The starting design was an antibody Fv modelled against a MEDS domain-containing protein from Solirubrobacter.

Target sequence: MDSALESAFPGAACPHVAVLLPTPAEVAPTLASFYALGAKRNGWLFHRSLAGHADTDRASLTAAGLDVAQLEADGRMVFSEIELTISVEDYVHAWEPEFEAALARGFDAAWWARFPIGPDAEIIERSVDYDRAWDDHFHDRPCVSLCLFIVGDLERDHRAAQLALTHDTVLSG

Starting design: VH: EVQLQQSGAELVKPGASVKLSCTASGFDIDDASMHWVKQRPEKGLEWIGRIYKGYGLLKYDPKFQDKATITADTSSNTAYLQLSSLTSEDTAVYYCAGITYGGDEYWGQGTTLTVSS VL: DIQMTQSPASLSASVGETVTITCRASGNIKDDLAWYQQKQGKSPQLLVYNADKLEDGVPSRFSGSGSGTQYSLKINSLQPEDFGSYYCQHEESGPLTFGGGTKLEIK

Backbone model:
Amino acid sequence: MDSALESAFPGAACPHVAVLLPTPAEVAPTLASFYALGAKRNGWLFHRSLAGHADTDRASLTAAGLDVAQLEADGRMVFSEIELTISVEDYVHAWEPEFEAALARGFDAAWWARFPIGPDAEIIERSVDYDRAWDDHFHDRPCVSLCLFIVGDLERDHRAAQLALTHDTVLSG
Amino acid sequence: EVQLQQSGAELVKPGASVKLSCTASGFDIDDASMHWVKQRPEKGLEWIGRIYKGYGLLKYDPKFQDKATITADTSSNTAYLQLSSLTSEDTAVYYCAGITYGGDEYWGQGTTLTVSS
Amino acid sequence: DIQMTQSPASLSASVGETVTITCRASGNIKDDLAWYQQKQGKSPQLLVYNADKLEDGVPSRFSGSGSGTQYSLKINSLQPEDFGSYYCQHEESGPLTFGGGTKLEIK
Repeated sequence: MDSALESAFPGAACPHVAVLLPTPAEVAPTLASFYALGAKRNGWLFHRSLAGHADTDRASLTAAGLDVAQLEADGRMVFSEIELTISVEDYVHAWEPEFEAALARGFDAAWWARFPIGPDAEIIERSVDYDRAWDDHFHDRPCVSLCLFIVGDLERDHRAAQLALTHDTVLSG
Repeated sequence: EVQLQQSGAELVKPGASVKLSCTASGFDIDDASMHWVKQRPEKGLEWIGRIYKGYGLLKYDPKFQDKATITADTSSNTAYLQLSSLTSEDTAVYYCAGITYGGDEYWGQGTTLTVSS
Repeated sequence: DIQMTQSPASLSASVGETVTITCRASGNIKDDLAWYQQKQGKSPQLLVYNADKLEDGVPSRFSGSGSGTQYSLKINSLQPEDFGSYYCQHEESGPLTFGGGTKLEIK
């Protein structure tokens, strides 16, 4: 996975990469590799968690070998919890000041990821809307995005397959 | 091993309330879509509603909006179905089902509810 | 709301026969249709998703087909363990809608 991730992020333009994982067990190691690569490339790391799950995500990434405590202490990594009640427009606009502040501090790009979308049709639909708004707003900005999918979820919901069409590169894990 | 274990059979009087439980092992209910389904022999399977606790999503079939209350408790990894103002029409088997990451689907064994005067 | 009409309501067949169960939707459901088997006293089990995809572990004598508003479940070479009830099911964003069911009986 590490070398495939490096190849997908060659340092030009703002890539939006999808990774198709066979099982949930690969999620934390894949995210840890993504954020480690971002740290090596002077990235500001932005992790989106489910509401109430930021600490769980910190623990999972730490167990996968990412030094979350040091990255947060250095101001290089931020965890943000998502609420499904926030509008797509507000989600994008509320994030933008932190993104601009990170660039002003000297980071070369934002490195954004989240845990994979769940098996619920409403969650898949909202995630499509957020990903499209994110792309529309940030596609020419210094922002690197990783979206994870579990293969079984894609096989069971054609809207998840449509979501993959919004990505520049699709990797198989 | 993934399992949904439902509470035991209930015999209750009309007008009462009952709270049925569904405890998950092998996955976290915060990461799952937890559904409740009613089955009467002459009516087949009827969806009652679903909770996805991790995202705060809760939805009911309109027929059950005033009858059912679905909740979940993360600390006990348990989803609940409360039925109020019971009548003989509520006599049924009630199933819980969980849909987890990867689209894997698990069903509980069912709970028989009998409403009898 | 999409309504699911399942037919026949009951079906008698012998071991070794091929049977077909149908499900009609009140509007185009774009292959978002599942088939469930329920043996007496047991919980439902998923057989087919997305109209024609077999769930892991389901015997290949089961197959789903159809598109738009018309869908079918076919069981080739019926086995004794196949008797029970069958339900089609459609999901829109959240709500699940089941067909009325088909009881498949010996003879």

Every pose and binding outcome described here came from structure prediction, and none was measured. Numbering is sequential along each chain. Binder residues are labelled heavy-chain or light-chain, and all others belong to the target.

The heavy chain lay across the target loop from P116 to D120. Heavy-chain Y52, I99 and Y101 gathered around P119, while heavy-chain R50 formed salt bridges with D120 and E122. To one side, heavy-chain Y55 rested on L50, L84 and I123. The light chain met a more polar, largely helical stretch that included E125, E155, R156 and H158.

The first trial made heavy-chain G54K in CDR-H2, where the glycine only grazed L50 and A51. The binder was predicted to bind about as readily as before, so the starting sequence remained the working design. The lysine lay against L50 and H53, but heavy-chain D30 lost its packing on H53, so one contact may simply have been traded for another.

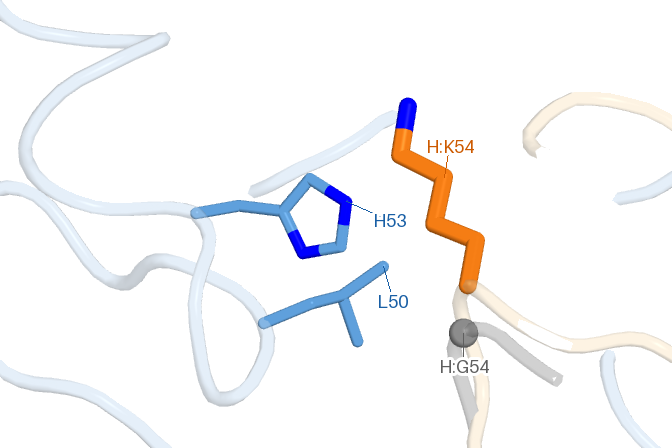
Heavy-chain G54K beside L50 and H53, with the old side chain gray, the new one orange and target residues blue. Only one of the repeated predictions is pictured each time, with dashes for its possible hydrogen bonds; the text goes by what most predictions agree on, which may be fewer bonds.

The second trial combined heavy-chain D30V and G103D. The aspartate had packed against H53 and hydrogen-bonded to it, and the glycine backbone had bonded to D153 and R156. Predicted binding moved downward, and the pair was dropped. No reliable pose emerged. A new carboxylate near D153 might have been repelled, but neither mutation could be blamed individually.

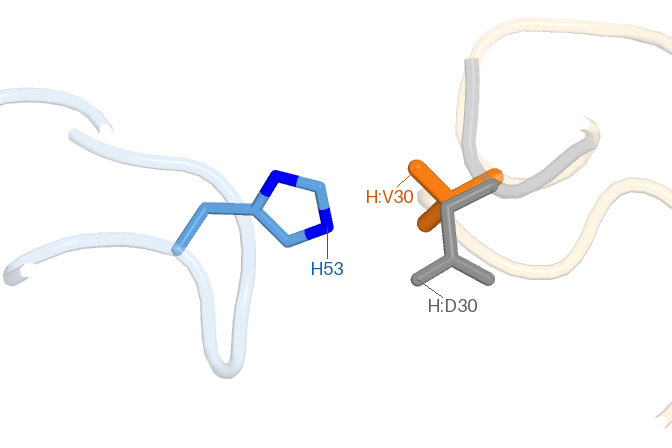
Heavy-chain D30V with target H53.

Next came heavy-chain S33H with heavy-chain G102D. The serine had sat against D120 and hydrogen-bonded to it, while the glycine backbone had bonded to D153. Predicted affinity fell relative to the working design, and the variant could not be placed with confidence. Both mutations enlarged small residues next to target aspartates, so either could have caused crowding.

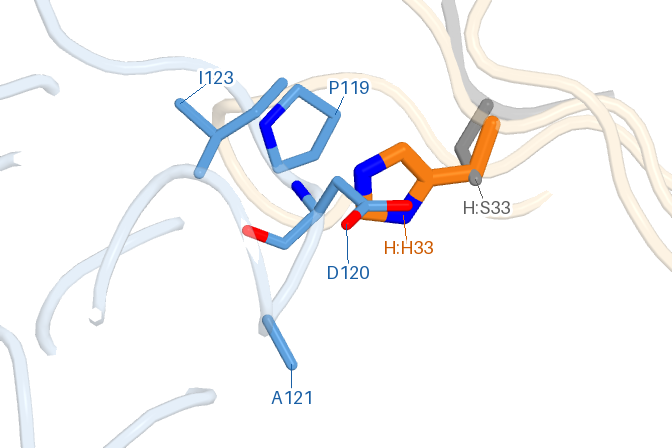
Heavy-chain S33H with target P119, D120, A121 and I123.

Heavy-chain D30I, in CDR-H1, replaced the aspartate on H53, this time with no second mutation. The binder was predicted to bind far more readily, and this became the working design. Isoleucine kept the packing on H53, and neighbouring heavy-chain D31 took over the hydrogen bond. Heavy-chain Y55 also gained contact with F115 and a backbone hydrogen bond to L84. A nonpolar side chain probably suited the histidine ring while sparing the cost of stripping water from a carboxylate.

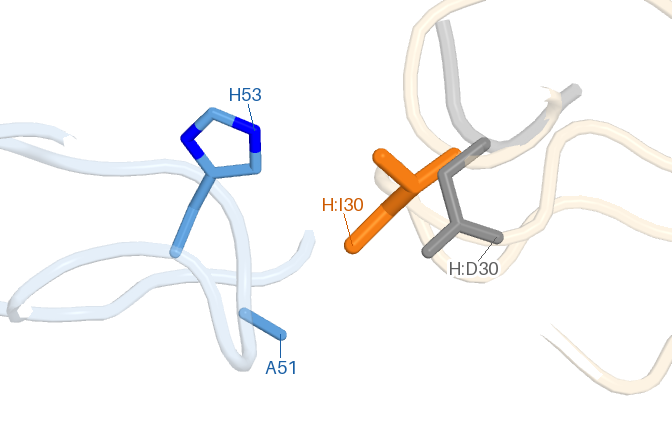
Heavy-chain D30I with target A51 and H53.

Heavy-chain Y55T shortened a tyrosine that touched L50, L84, F115 and I123 and hydrogen-bonded to the backbone at L84, P116 and G118. Predicted binding turned sharply downward, with no dependable pose, and the tyrosine stayed. Threonine was presumably too short to fill this hydrophobic patch or carry its hydroxyl as far as the loop.

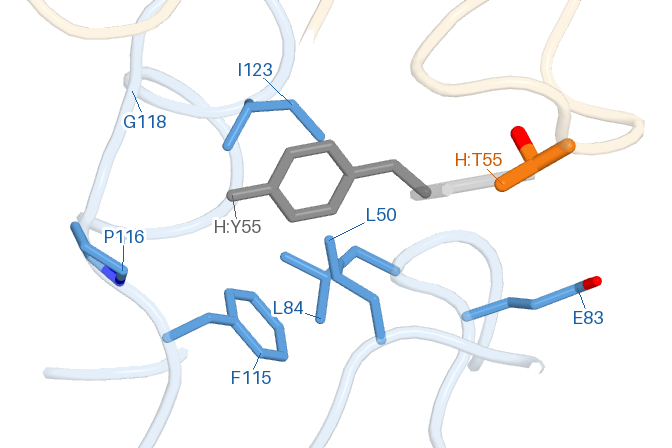
Heavy-chain Y55T with target L50, L84, F115, P116, G118 and I123.

The sixth trial paired heavy-chain Y52F and I99L. Both original residues had packed on P119, and the tyrosine also on D120. Predicted affinity rose, and both mutations entered the working design. The new side chains kept the same partners, while heavy-chain Y55 reached I82 and gave up its hydrogen bonds to L84 and G118. A snugger nonpolar fit around the proline was plausible, although the credit could not be divided.

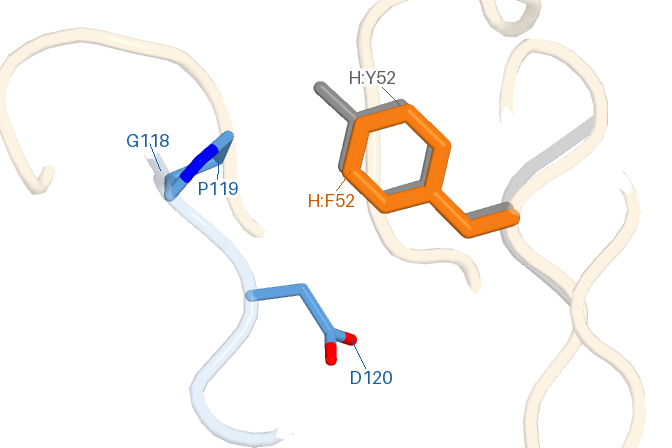
Heavy-chain Y52F with target G118, P119 and D120.

Light-chain E91M changed a CDR-L3 glutamate that rested on A121. The binder was predicted to bind less readily, so the glutamate was kept. Methionine found no lasting contact with the target, and light-chain S93 lost its hydrogen bond to R159. Added hydrophobicity apparently had little to engage at this spot.

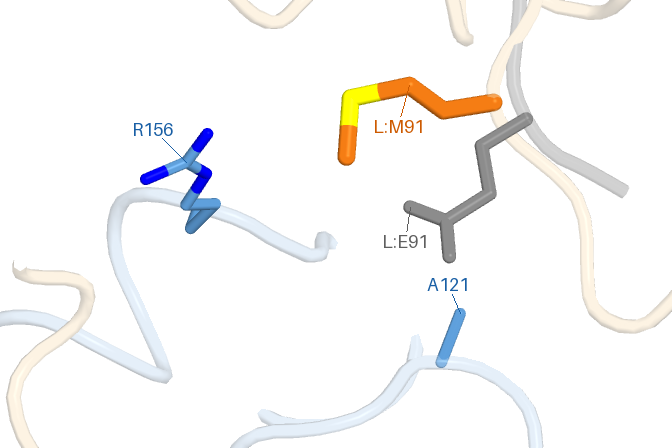
Light-chain E91M with target A121 and R156.

Heavy-chain F52T removed the ring lying against P119 and D120. Predicted binding went steeply downward, and phenylalanine was retained. Threonine touched I123 instead, and the acidic light-chain E91 ended up close to the like-charged D120. Aromatic faces pack well on proline, which may explain why tyrosine and phenylalanine both served here and threonine did not.

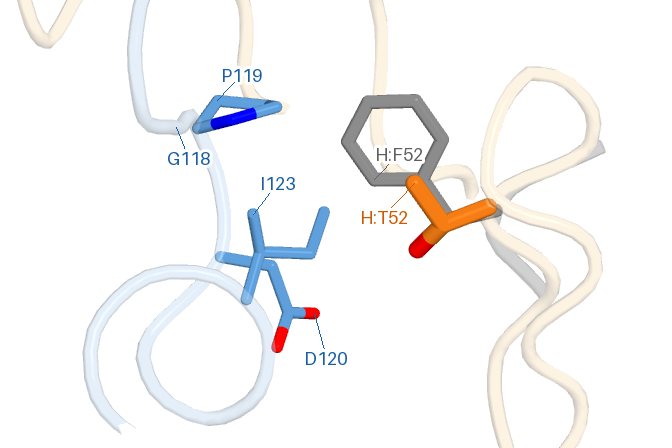
Heavy-chain F52T with target G118, P119, D120 and I123.

Heavy-chain Y55R replaced the tyrosine now surrounded by L50, I82, F115 and I123. Predicted affinity fell a long way, no convincing pose was found, and the mutation was discarded. Arginine had length, but it brought a charge into nonpolar surroundings. Together with the threonine result, this suggested that the patch needed a large, uncharged ring.

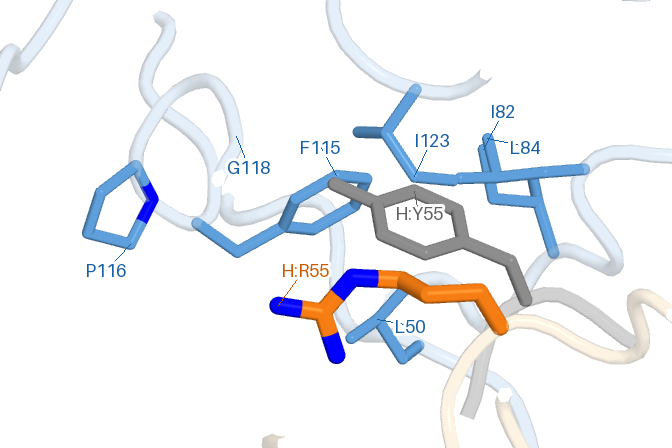
Heavy-chain Y55R with target L50, I82, L84, F115 and I123.

Heavy-chain G54S altered a glycine whose backbone had by now formed a hydrogen bond with that of A51. The binder was predicted to bind less readily, and glycine stayed. Serine touched L50, but the bond to A51 disappeared. Glycine's flexibility may have permitted that bond. Lysine had been tolerated in the starting design, where there was no such bond to lose.

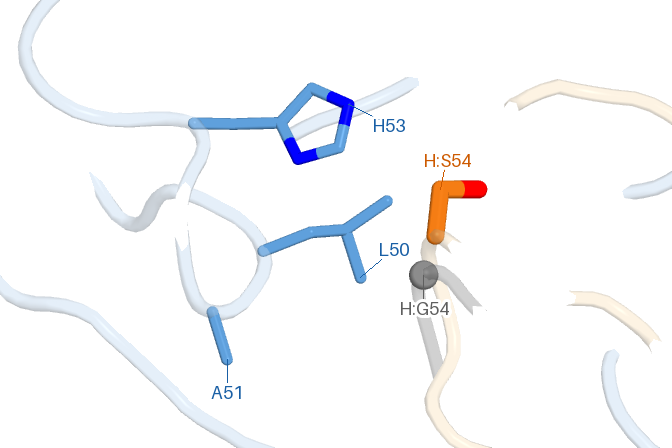
Heavy-chain G54S with target L50, A51 and H53.

Heavy-chain G102F put an aromatic ring in CDR-H3, where the glycine backbone bonded to D153. The direction of predicted binding was strongly downward, and the variant was set aside without a credible pose. A loop running this close to the target may have had no room for the ring.

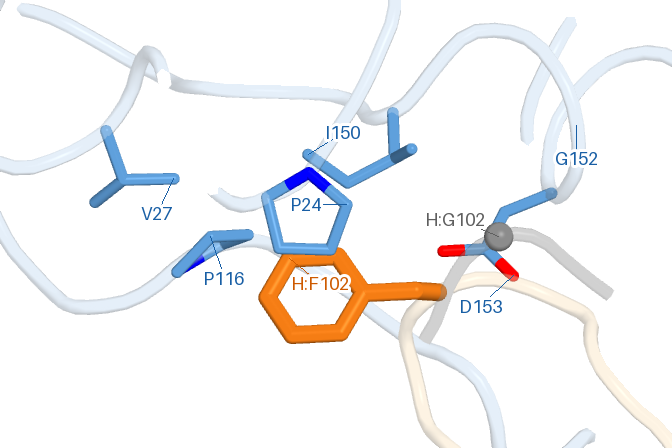
Heavy-chain G102F with target P24, I150, G152 and D153.

Heavy-chain G102H tested a smaller, polar ring at the same contact with D153. Predicted affinity fell far below that of the working design, again leaving no trustworthy pose. Since polar and nonpolar rings fared alike, bulk or backbone geometry seemed the likelier obstacle.

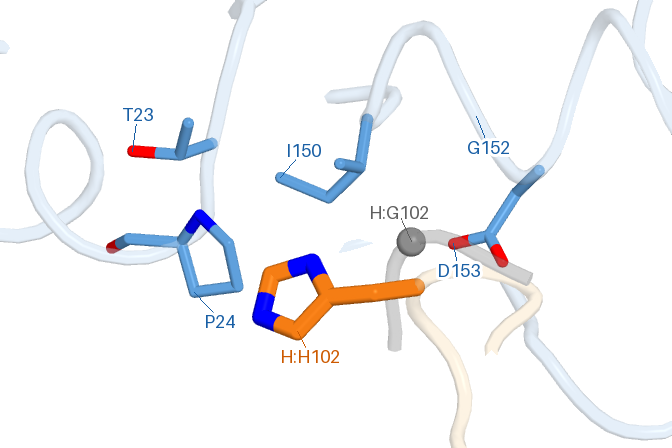
Heavy-chain G102H with target P24, I150, G152 and D153.

Heavy-chain L57Y enlarged a CDR-H2 leucine that lay on E122 and I123. The binder was predicted to bind less readily, and leucine was kept. Tyrosine preserved both contacts and even added a hydrogen bond to E122, so its own interactions did not explain the decline. Small shifts elsewhere may have mattered, as heavy-chain Y55 left I82 and light-chain E91 approached D120.

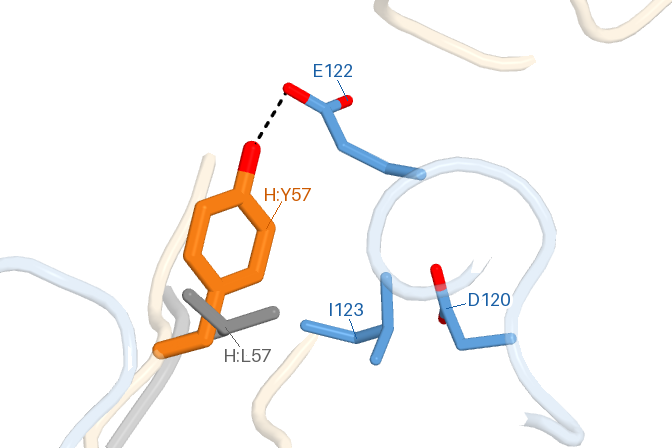
Heavy-chain L57Y with target D120, E122 and I123.

The fourteenth trial joined heavy-chain G102Q, at the backbone bond to D153, with light-chain D31L, where the aspartate only brushed H158. Predicted binding headed far downward, with no settled pose, and neither mutation was kept. The result matched the other replacements of this glycine, but left the light-chain mutation's own effect unknown.

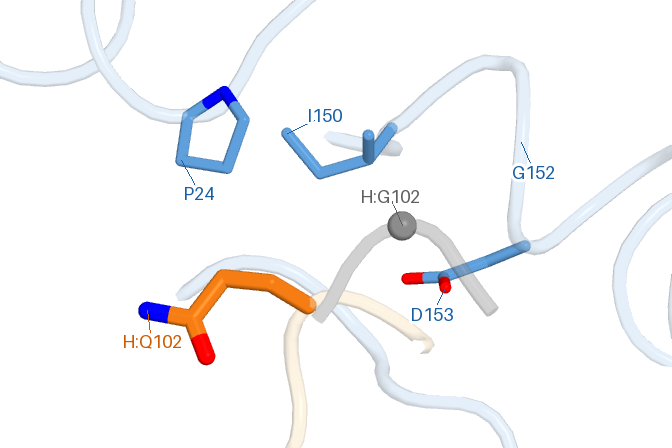
Heavy-chain G102Q with target P24, I150, G152 and D153.

Heavy-chain D31E lengthened a CDR-H1 aspartate that, in the working design, only skimmed L50, H53 and P119. Predicted affinity rose, and the mutation was carried forward. Glutamate packed against L50, H53 and F115 and hydrogen-bonded to H53. Heavy-chain Y101 also gained contact with I117, although light-chain S93 let go of R159. With the charge unchanged, the extra methylene probably supplied the necessary reach.

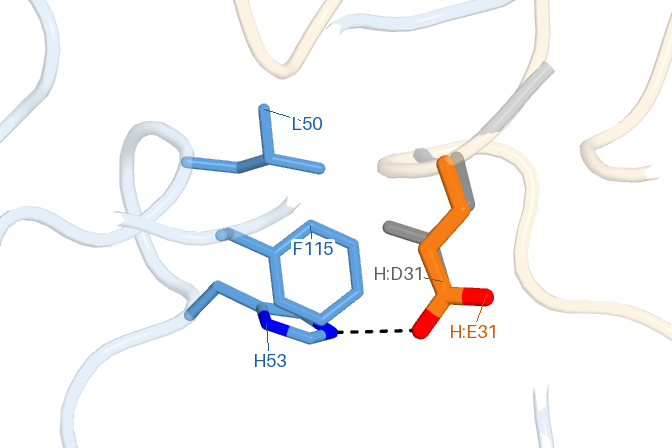
Heavy-chain D31E with target L50, H53 and F115.

Heavy-chain L99V trimmed the leucine resting on P119. The binder was predicted to bind much as before, and the working design kept leucine. Valine still touched the proline, while nearby contacts were exchanged. The position appeared to accept branched aliphatic side chains of differing size.

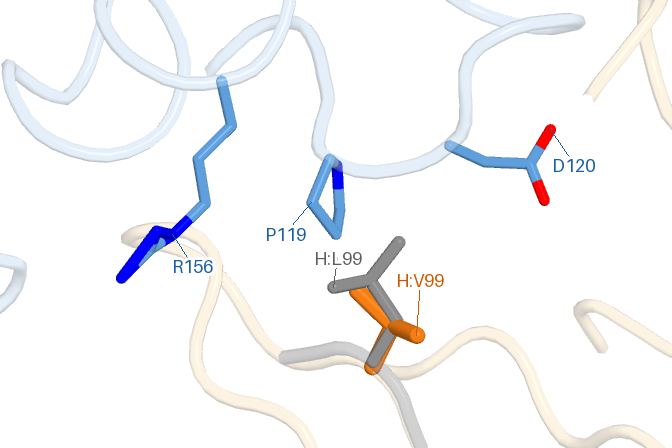
Heavy-chain L99V with target P119, D120 and R156.

Heavy-chain E105Q removed the charge from a CDR-H3 residue with no persistent target contact. Predicted binding showed no clear movement, and the mutation was not adopted. Glutamine also stayed clear of the target, suggesting that this charge mattered little to recognition.

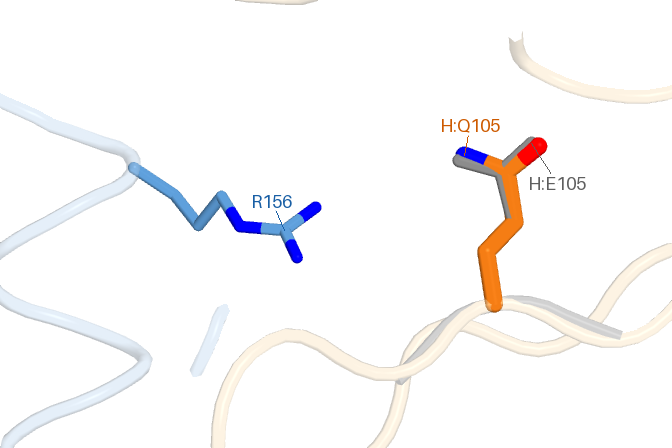
Heavy-chain E105Q with target R156.

The best design overall was therefore the one from the fifteenth trial, carrying heavy-chain D30I, D31E, Y52F and I99L with an unchanged light chain. Its interface was modelled with confidence, and its predicted binding was far better than that of the starting design.

Final design: VH: EVQLQQSGAELVKPGASVKLSCTASGFDIIEASMHWVKQRPEKGLEWIGRIFKGYGLLKYDPKFQDKATITADTSSNTAYLQLSSLTSEDTAVYYCAGLTYGGDEYWGQGTTLTVSS VL: DIQMTQSPASLSASVGETVTITCRASGNIKDDLAWYQQKQGKSPQLLVYNADKLEDGVPSRFSGSGSGTQYSLKINSLQPEDFGSYYCQHEESGPLTFGGGTKLEIK

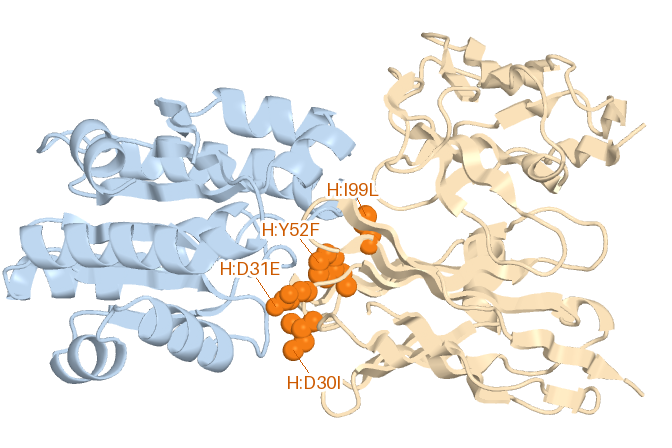
The final complex, with the target pale blue, the binder pale orange and the side chains that differ from the start as orange spheres.

For this target, the predictions favored close, largely nonpolar packing around P119 and the adjacent hydrophobic patch. That meant an aromatic ring at heavy-chain 52, a branched aliphatic residue at heavy-chain 99, and tyrosine at heavy-chain 55 among L50, I82, L84 and I123. Near H53, they favored isoleucine at heavy-chain 30 and the reach of glutamate at heavy-chain 31. Glycine was preferred at heavy-chain 102 and, once bonded to A51, at heavy-chain 54.

Other modelled contacts were retained without being tested singly. Heavy-chain Y101 lay along the loop, heavy-chain S33, R50 and K59 met the acidic D120 and E122, the heavy-chain G103 backbone bonded to D153 and R156, and light-chain hydrogen bonds reached E125, E155, R156 and H158. The predictions argued against shrinking the rings at heavy-chain 52 or 55, placing a charge in the hydrophobic patch, or adding bulk at heavy-chain 102. They also disfavored tyrosine at heavy-chain 57 and methionine at light-chain 91.